Designing a helical minibinder for an SRPBCC family protein

How can a small helical protein fill a site that is largely oily yet dotted with polar and charged groups? Burying hydrocarbon pays, but a polar group stripped of water needs a new partner. Here a 67-residue minibinder faces that problem on an SRPBCC family protein from Pseudomonadota, possibly one domain of it. All structures and outcomes come from computer prediction, none from laboratory measurement.

Target sequence: MQYRLALDIDAPHARVVELFLDPGTLSAWQPDLVSFETIPGADPRAVGAKSRQVHKMGKREVVMVETITVHDFPERFAASYEADKVWTLVETRFVEVDAETTRWIVDNTFKCGGVVRLMAMLFPAMFRKQTLTFMQRFKDYVESAG

Starting binder: LLGKKASELTEEEKRIVISMHQIPGFYLAMRIKYDLEDESRGVSSKKEKFKIILKLAKEYTEEADNQ

Each round makes substitutions in the parent, the best binder so far, and they are discarded unless said to carry forward. Because they come in groups, explanations are inferences.

Round 1. Q: Does P24K/K33E/A57D undermine what the parent does well? A: Yes, it is predicted to undermine binding. In the binder's first helix, K24 still meets target W29 and F134, while E33 leaves target D84 for V116. In the second helix, D57 sets a carboxylate against target F123, probably a poor home for charge.

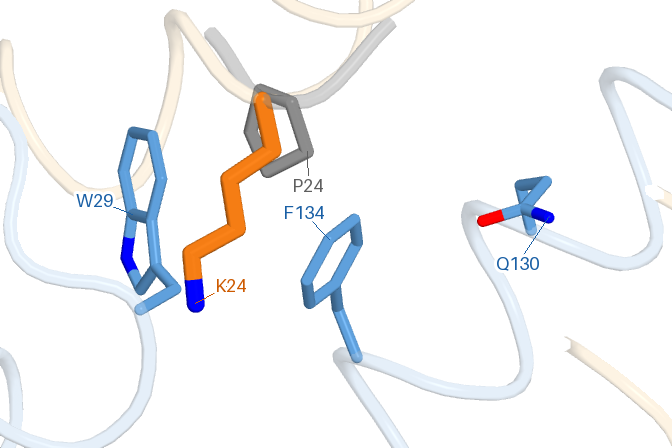
P24K beside target W29, Q130 and F134, with the old side chain gray, the new one orange and target residues blue. Only one of the repeated predictions is pictured each time, with dashes for its possible hydrogen bonds; a bond that most other predictions lack is treated as absent in the text.

Round 2. Q: Would G25P/L36F count as affinity maturation? A: Yes, predicted affinity matures, and both substitutions carry forward. In the first helix, glycine only grazes the target, whereas P25 rests against target N108 and F110, perhaps filling a hollow. Binder F36 keeps leucine's contact with target V115.

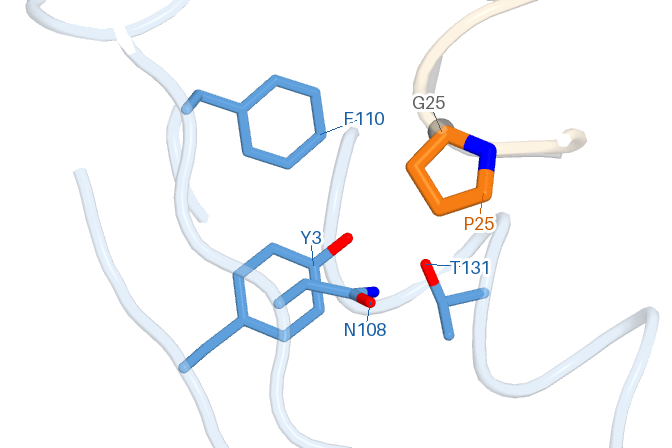
G25P with target Y3, N108, F110 and T131.

Round 3. Q: Is L2M/H21L/L28W likely to make the binder stickier? A: No, it is likely far less sticky, and the pose shifts. Binder H21 hydrogen-bonds to the backbone of target F20 and packs among F20, L26 and F138. Leucine cannot make that bond, which may dislodge the helix. Binder M2 loses target Q30, though W28 gains a hydrogen bond to target Q130.

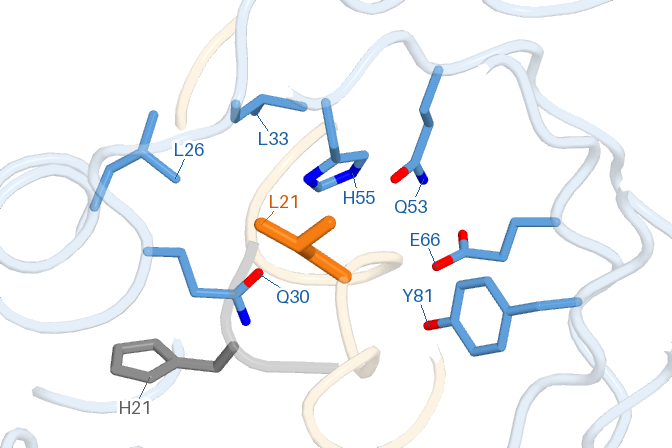
H21L, with the old binder laid onto the new pose, near target L26, Q30, H55 and Y81.

Round 4. Q: Does L1I/F26V/A57L undercut the parent? A: Yes, severely, in the prediction. Binder F26 spans target M64, Y81, E82, A83, V86 and T88; valine reaches only M64 and Y81, probably leaving a cavity. Binder I1 slips away from target P23, while L57 adds target M119.

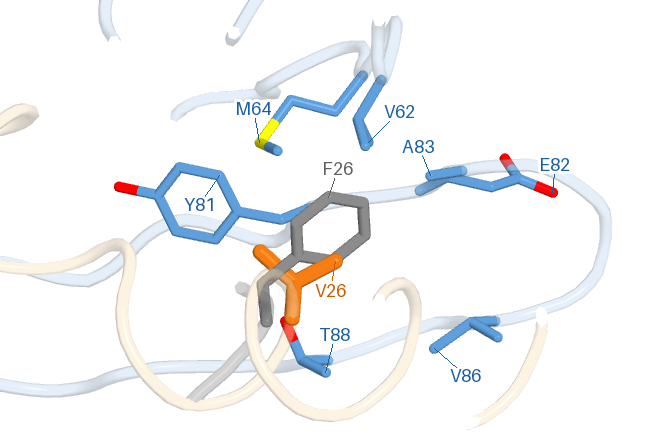
F26V with target M64, Y81, A83, V86 and T88.

Round 5. Q: Does L2T/V17M/I32E mature affinity? A: No, predicted affinity erodes sharply. Binder I32 lies among target V115, V116, M119 and F127; glutamate loses both valines and brings charge into an oily patch, a plausible cause. Binder M17 adds target D22, and T2 loses target Q30.

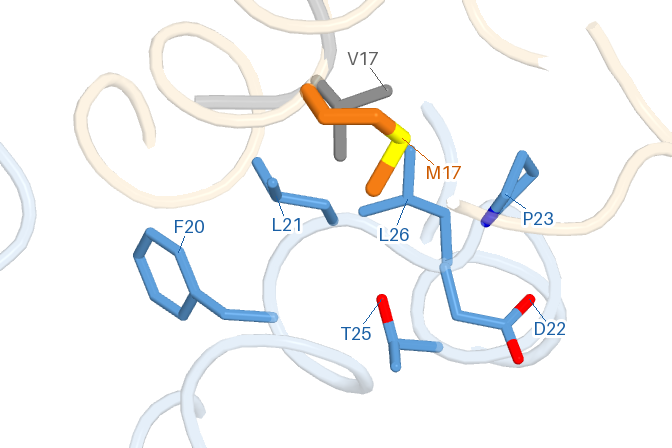
V17M with target L21, D22, P23 and L26.

Round 6. Q: Should V17K/F26M/M30F give a stickier binder? A: No, it is expected to be less sticky. Binder K17 keeps target L21 but loses P23 and L26. Binder M26 covers much of phenylalanine's pocket, and the bulkier F30 adds target A83 and D84. The pose moves, so blame is hard to place.

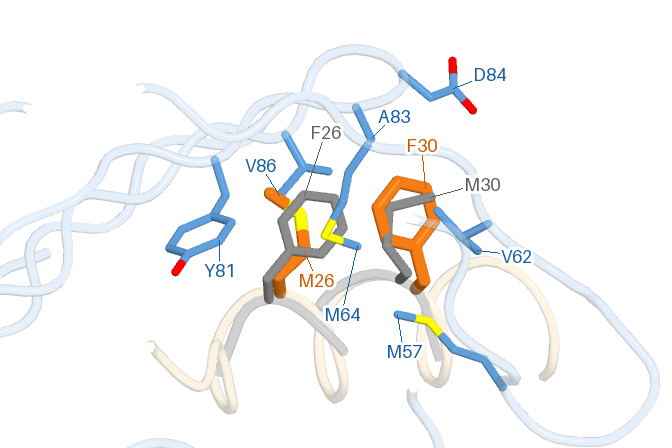
F26M and M30F with target M57, V62, M64, Y81 and V86.

Round 7. Q: Does I18L/L28F weaken the parent's hold? A: No, predicted binding keeps pace. Binder L18 meets the same target F20, L21, F73 and F77 as isoleucine, and F28 adds target M126 to F127 and Q130. Both first-helix positions seem to tolerate these hydrophobic exchanges.

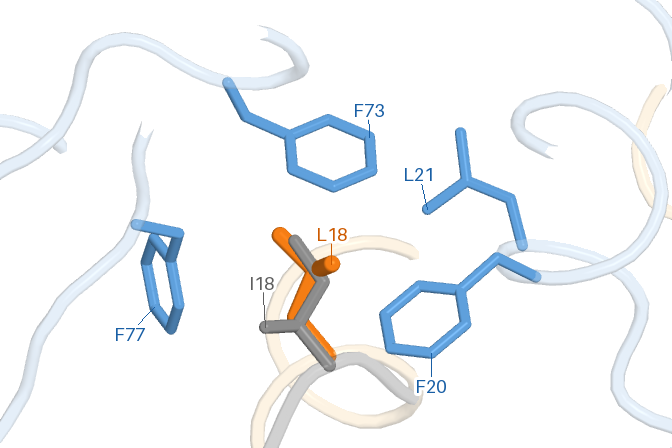
I18L with target F20, L21, F73 and F77.

Round 8. Q: Is L28E/D38Y/A64F an affinity-maturing change? A: No, modelled affinity falls steeply. Binder E28 puts charge beside target F127, Y38 gives up aspartate's salt bridge to target R60, and position 64 loses its backbone hydrogen bond to target T133. Any of these could be costly.

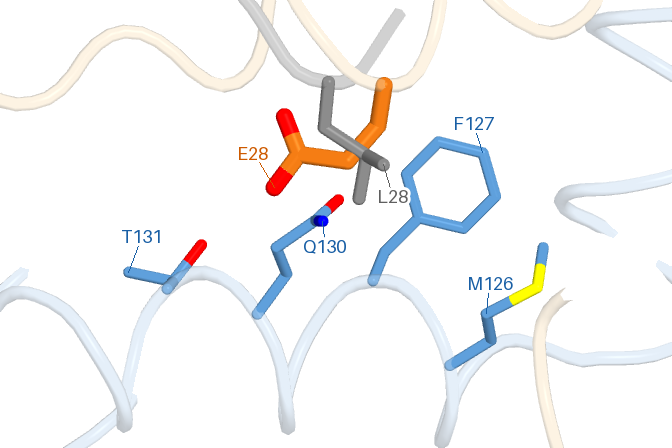
L28E with target M126, F127, Q130 and T131.

Round 9. Q: Is the binder likely stickier with R15F/I18F/A57M? A: No, likely less sticky. Binder F15 finds target F73 and F77 but forfeits arginine's salt bridge to target E66 and hydrogen bond to the A49 backbone. Binder F18 adds target T92 and F94, and M57 adds target M119. The extra packing apparently cannot repay the lost polar pairing.

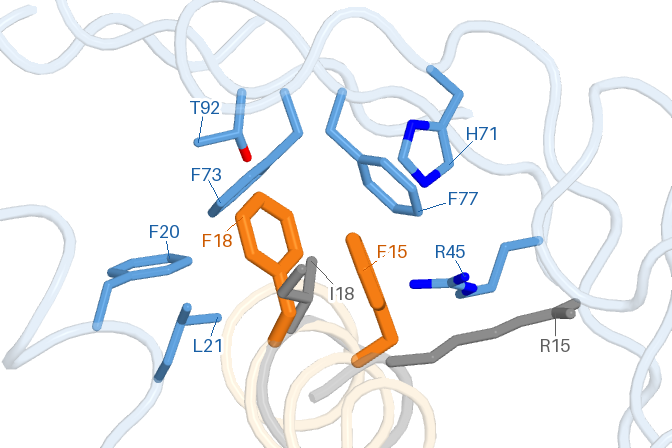
R15F and I18F with target F20, R45, H71, F73 and F77.

Round 10. Q: Does E12D/P25R/Y34D undermine the parent? A: Yes, predicted binding suffers. The shorter binder D12 loses its hydrogen bond to target T38. Binder R25 hydrogen-bonds to target Y3, T88 and N108, perhaps too little return for burying its charge. Binder D34 pairs with target R60 but abandons M57 and V62, and binder D38 loses its own bridge to R60.

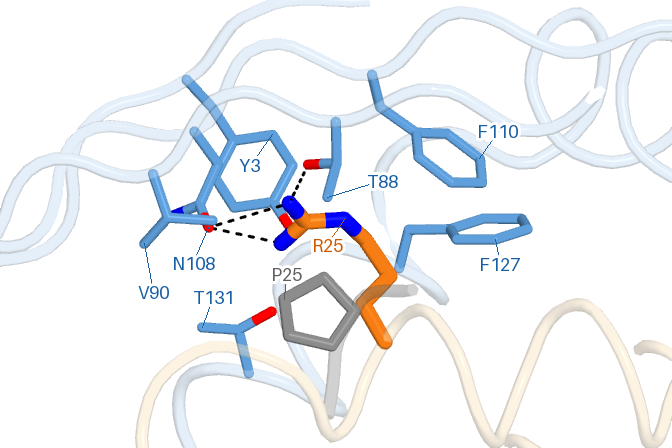
P25R with target Y3, T88, N108 and F110.

Round 11. Q: Would L28E/F36I mature affinity? A: No, computed affinity erodes. Binder I36 keeps target V115 and adds M119, while E28 trades target F127 for F134. Glutamate at 28 has now appeared in two losing designs, suggesting that this aromatic neighborhood disfavors it.

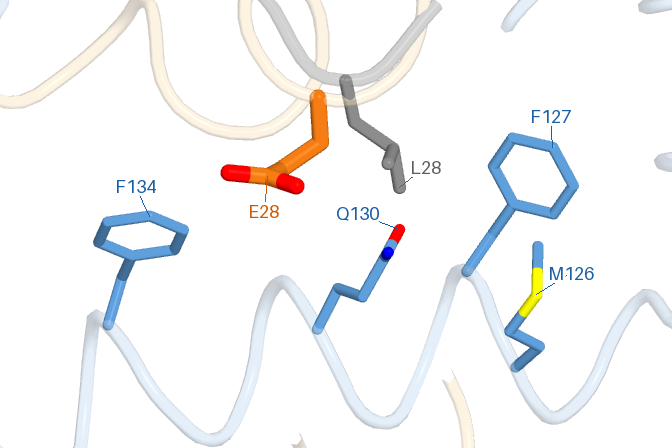
L28E with target M126, F127, Q130 and F134.

Round 12. Q: Is K4W/P24R/F26M likely to add stickiness? A: Yes, it is likely stickier, and all three carry forward. In the binder's opening loop, W4 settles on target P23, which lysine only brushed. Binder R24 keeps target W29 and F134, where its charge might favor the ring faces, and M26 retains all of phenylalanine's partners. The contacts change too little to explain the gain clearly.

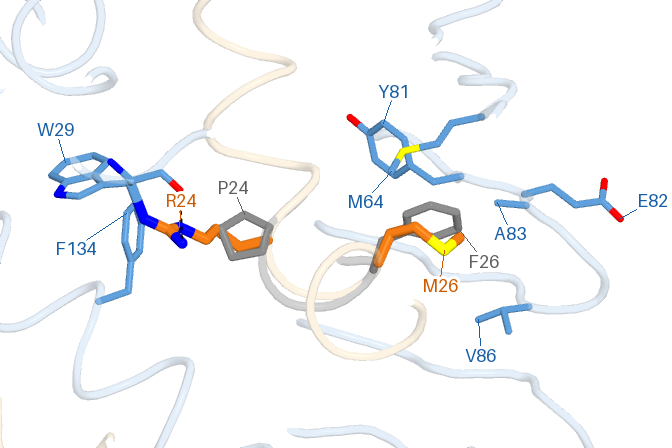
F26M and P24R with target W29, M64, Y81, V86 and F134.

Round 13. Q: Does F36L/R41L/I53E undercut the parent? A: Yes, the predicted loss is large. Binder L36 still touches target V115, and L41 removes a positive charge near target R60. The likelier culprit is binder E53, in the second helix, which leaves target V115 and L118 and places a carboxylate on M119. Binder I32 also loses target V115 and V116.

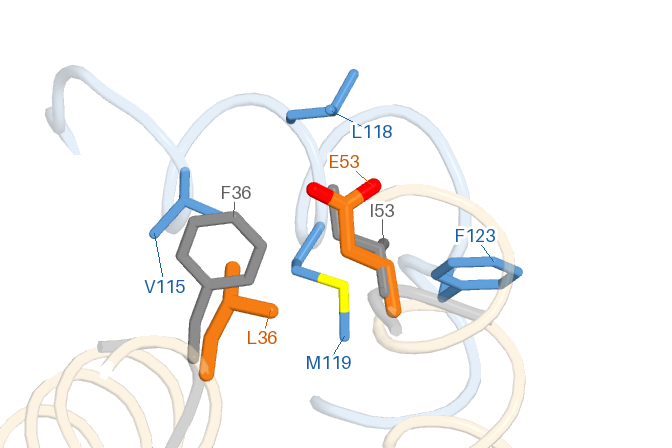
I53E and F36L with target V115, L118, M119 and F123.

Round 14. Q: Does H21Y/A57V/T61N count as affinity maturation? A: Yes, predicted affinity rises, and all three carry forward. Binder Y21 preserves the hydrogen bond to the target F20 backbone, which leucine lost, and extends to target W29 and F134. In the second helix, V57 and N61 both gain target M126. Fuller packing at either site could be responsible.

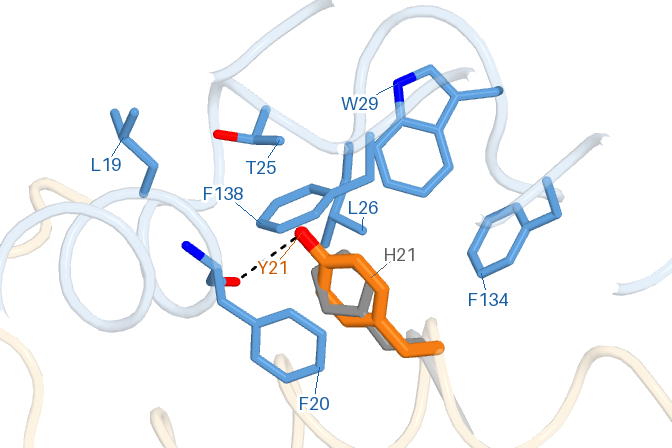
H21Y with target F20, L26, W29, F134 and F138.

Round 15. Q: Should E11H/F50I/D65W make the binder stickier? A: No, it is expected to be less sticky. Binder H11 and W65 still touch target R45 and K129, respectively, but without the acids' salt bridges. The smaller binder I50 no longer reaches target L122. These outlying contacts seem to matter collectively.

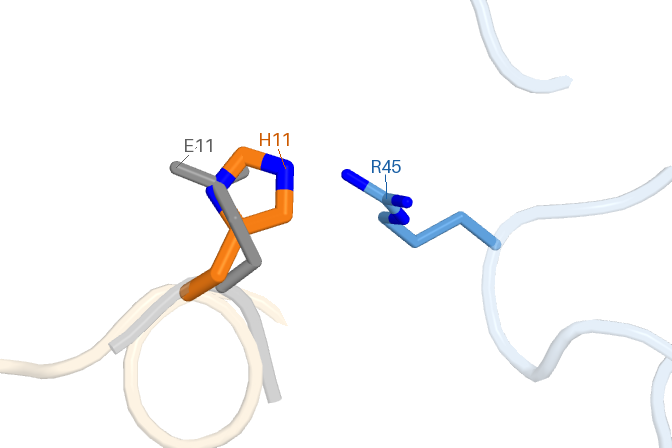
E11H beside target R45.

Round 16. Q: Does M20L/Y27N/I32R undermine the parent? A: Yes, drastically: the prediction no longer places the binder reliably. In the parent, M20 contacts target L26, Q30, L33 and H55, Y27 covers target P31 and M57, and I32 fills the patch around target V116. Charge at 32 is again suspect, but no dependable new contacts exist to check.

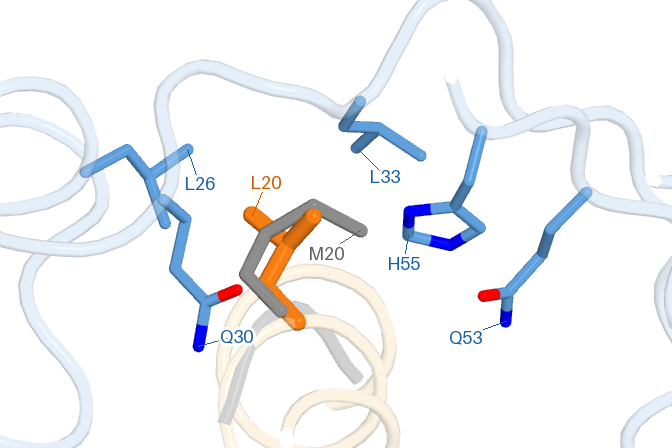
M20L with target L26, Q30, L33, Q53 and H55.

Round 17. Q: Would Y27L/L28F mature affinity? A: No, predicted affinity stays flat. Binder L27 keeps target P31 and exchanges M57 for V62, while F28 again adds target M126. A ring at 27 appears dispensable in this pairing.

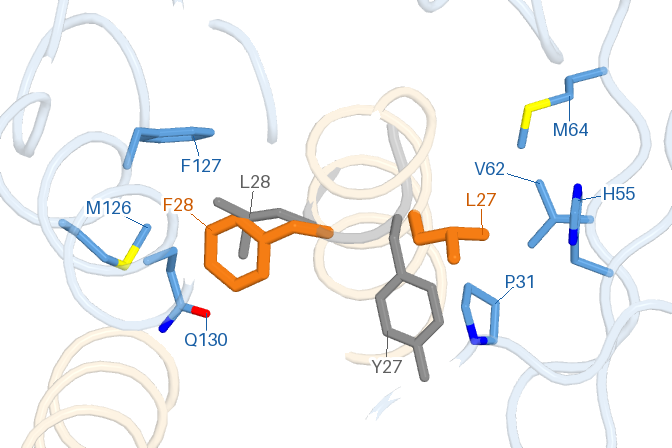
Y27L and L28F with target P31, V62, M126 and F127.

The best design comes from round 14 and carries K4W/H21Y/P24R/G25P/F26M/L36F/A57V/T61N. It is predicted to bind far better than the start, with a confidently modelled interface.

Final binder: LLGWKASELTEEEKRIVISMYQIRPMYLAMRIKYDFEDESRGVSSKKEKFKIILKLVKEYNEEADNQ

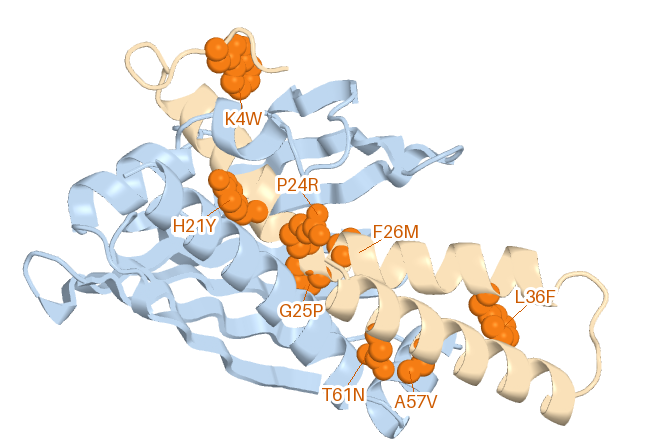
The final complex, with the target pale blue, the binder pale orange and side chains that differ from the start as orange spheres.

What does this target want? The predictions favor a first helix that fills the site: isoleucine or leucine at binder position 18, compact proline at 25, methionine or phenylalanine at 26, leucine or phenylalanine at 28, and isoleucine at 32. At 21 they favor a ring that can also hydrogen-bond to the target F20 backbone. The second helix contributes hydrophobic F50, I53 and V57 against the target surface from V115 to M126.

The favored designs also keep charges that have partners: binder R15 with target E66, and binder E11, D38 and D65 with target R45, R60 and K129. The predictions argue against breaking those pairs, shrinking position 26 to valine, or placing charge at 25, 28, 32, 53 or 57, though no substitution was tested alone.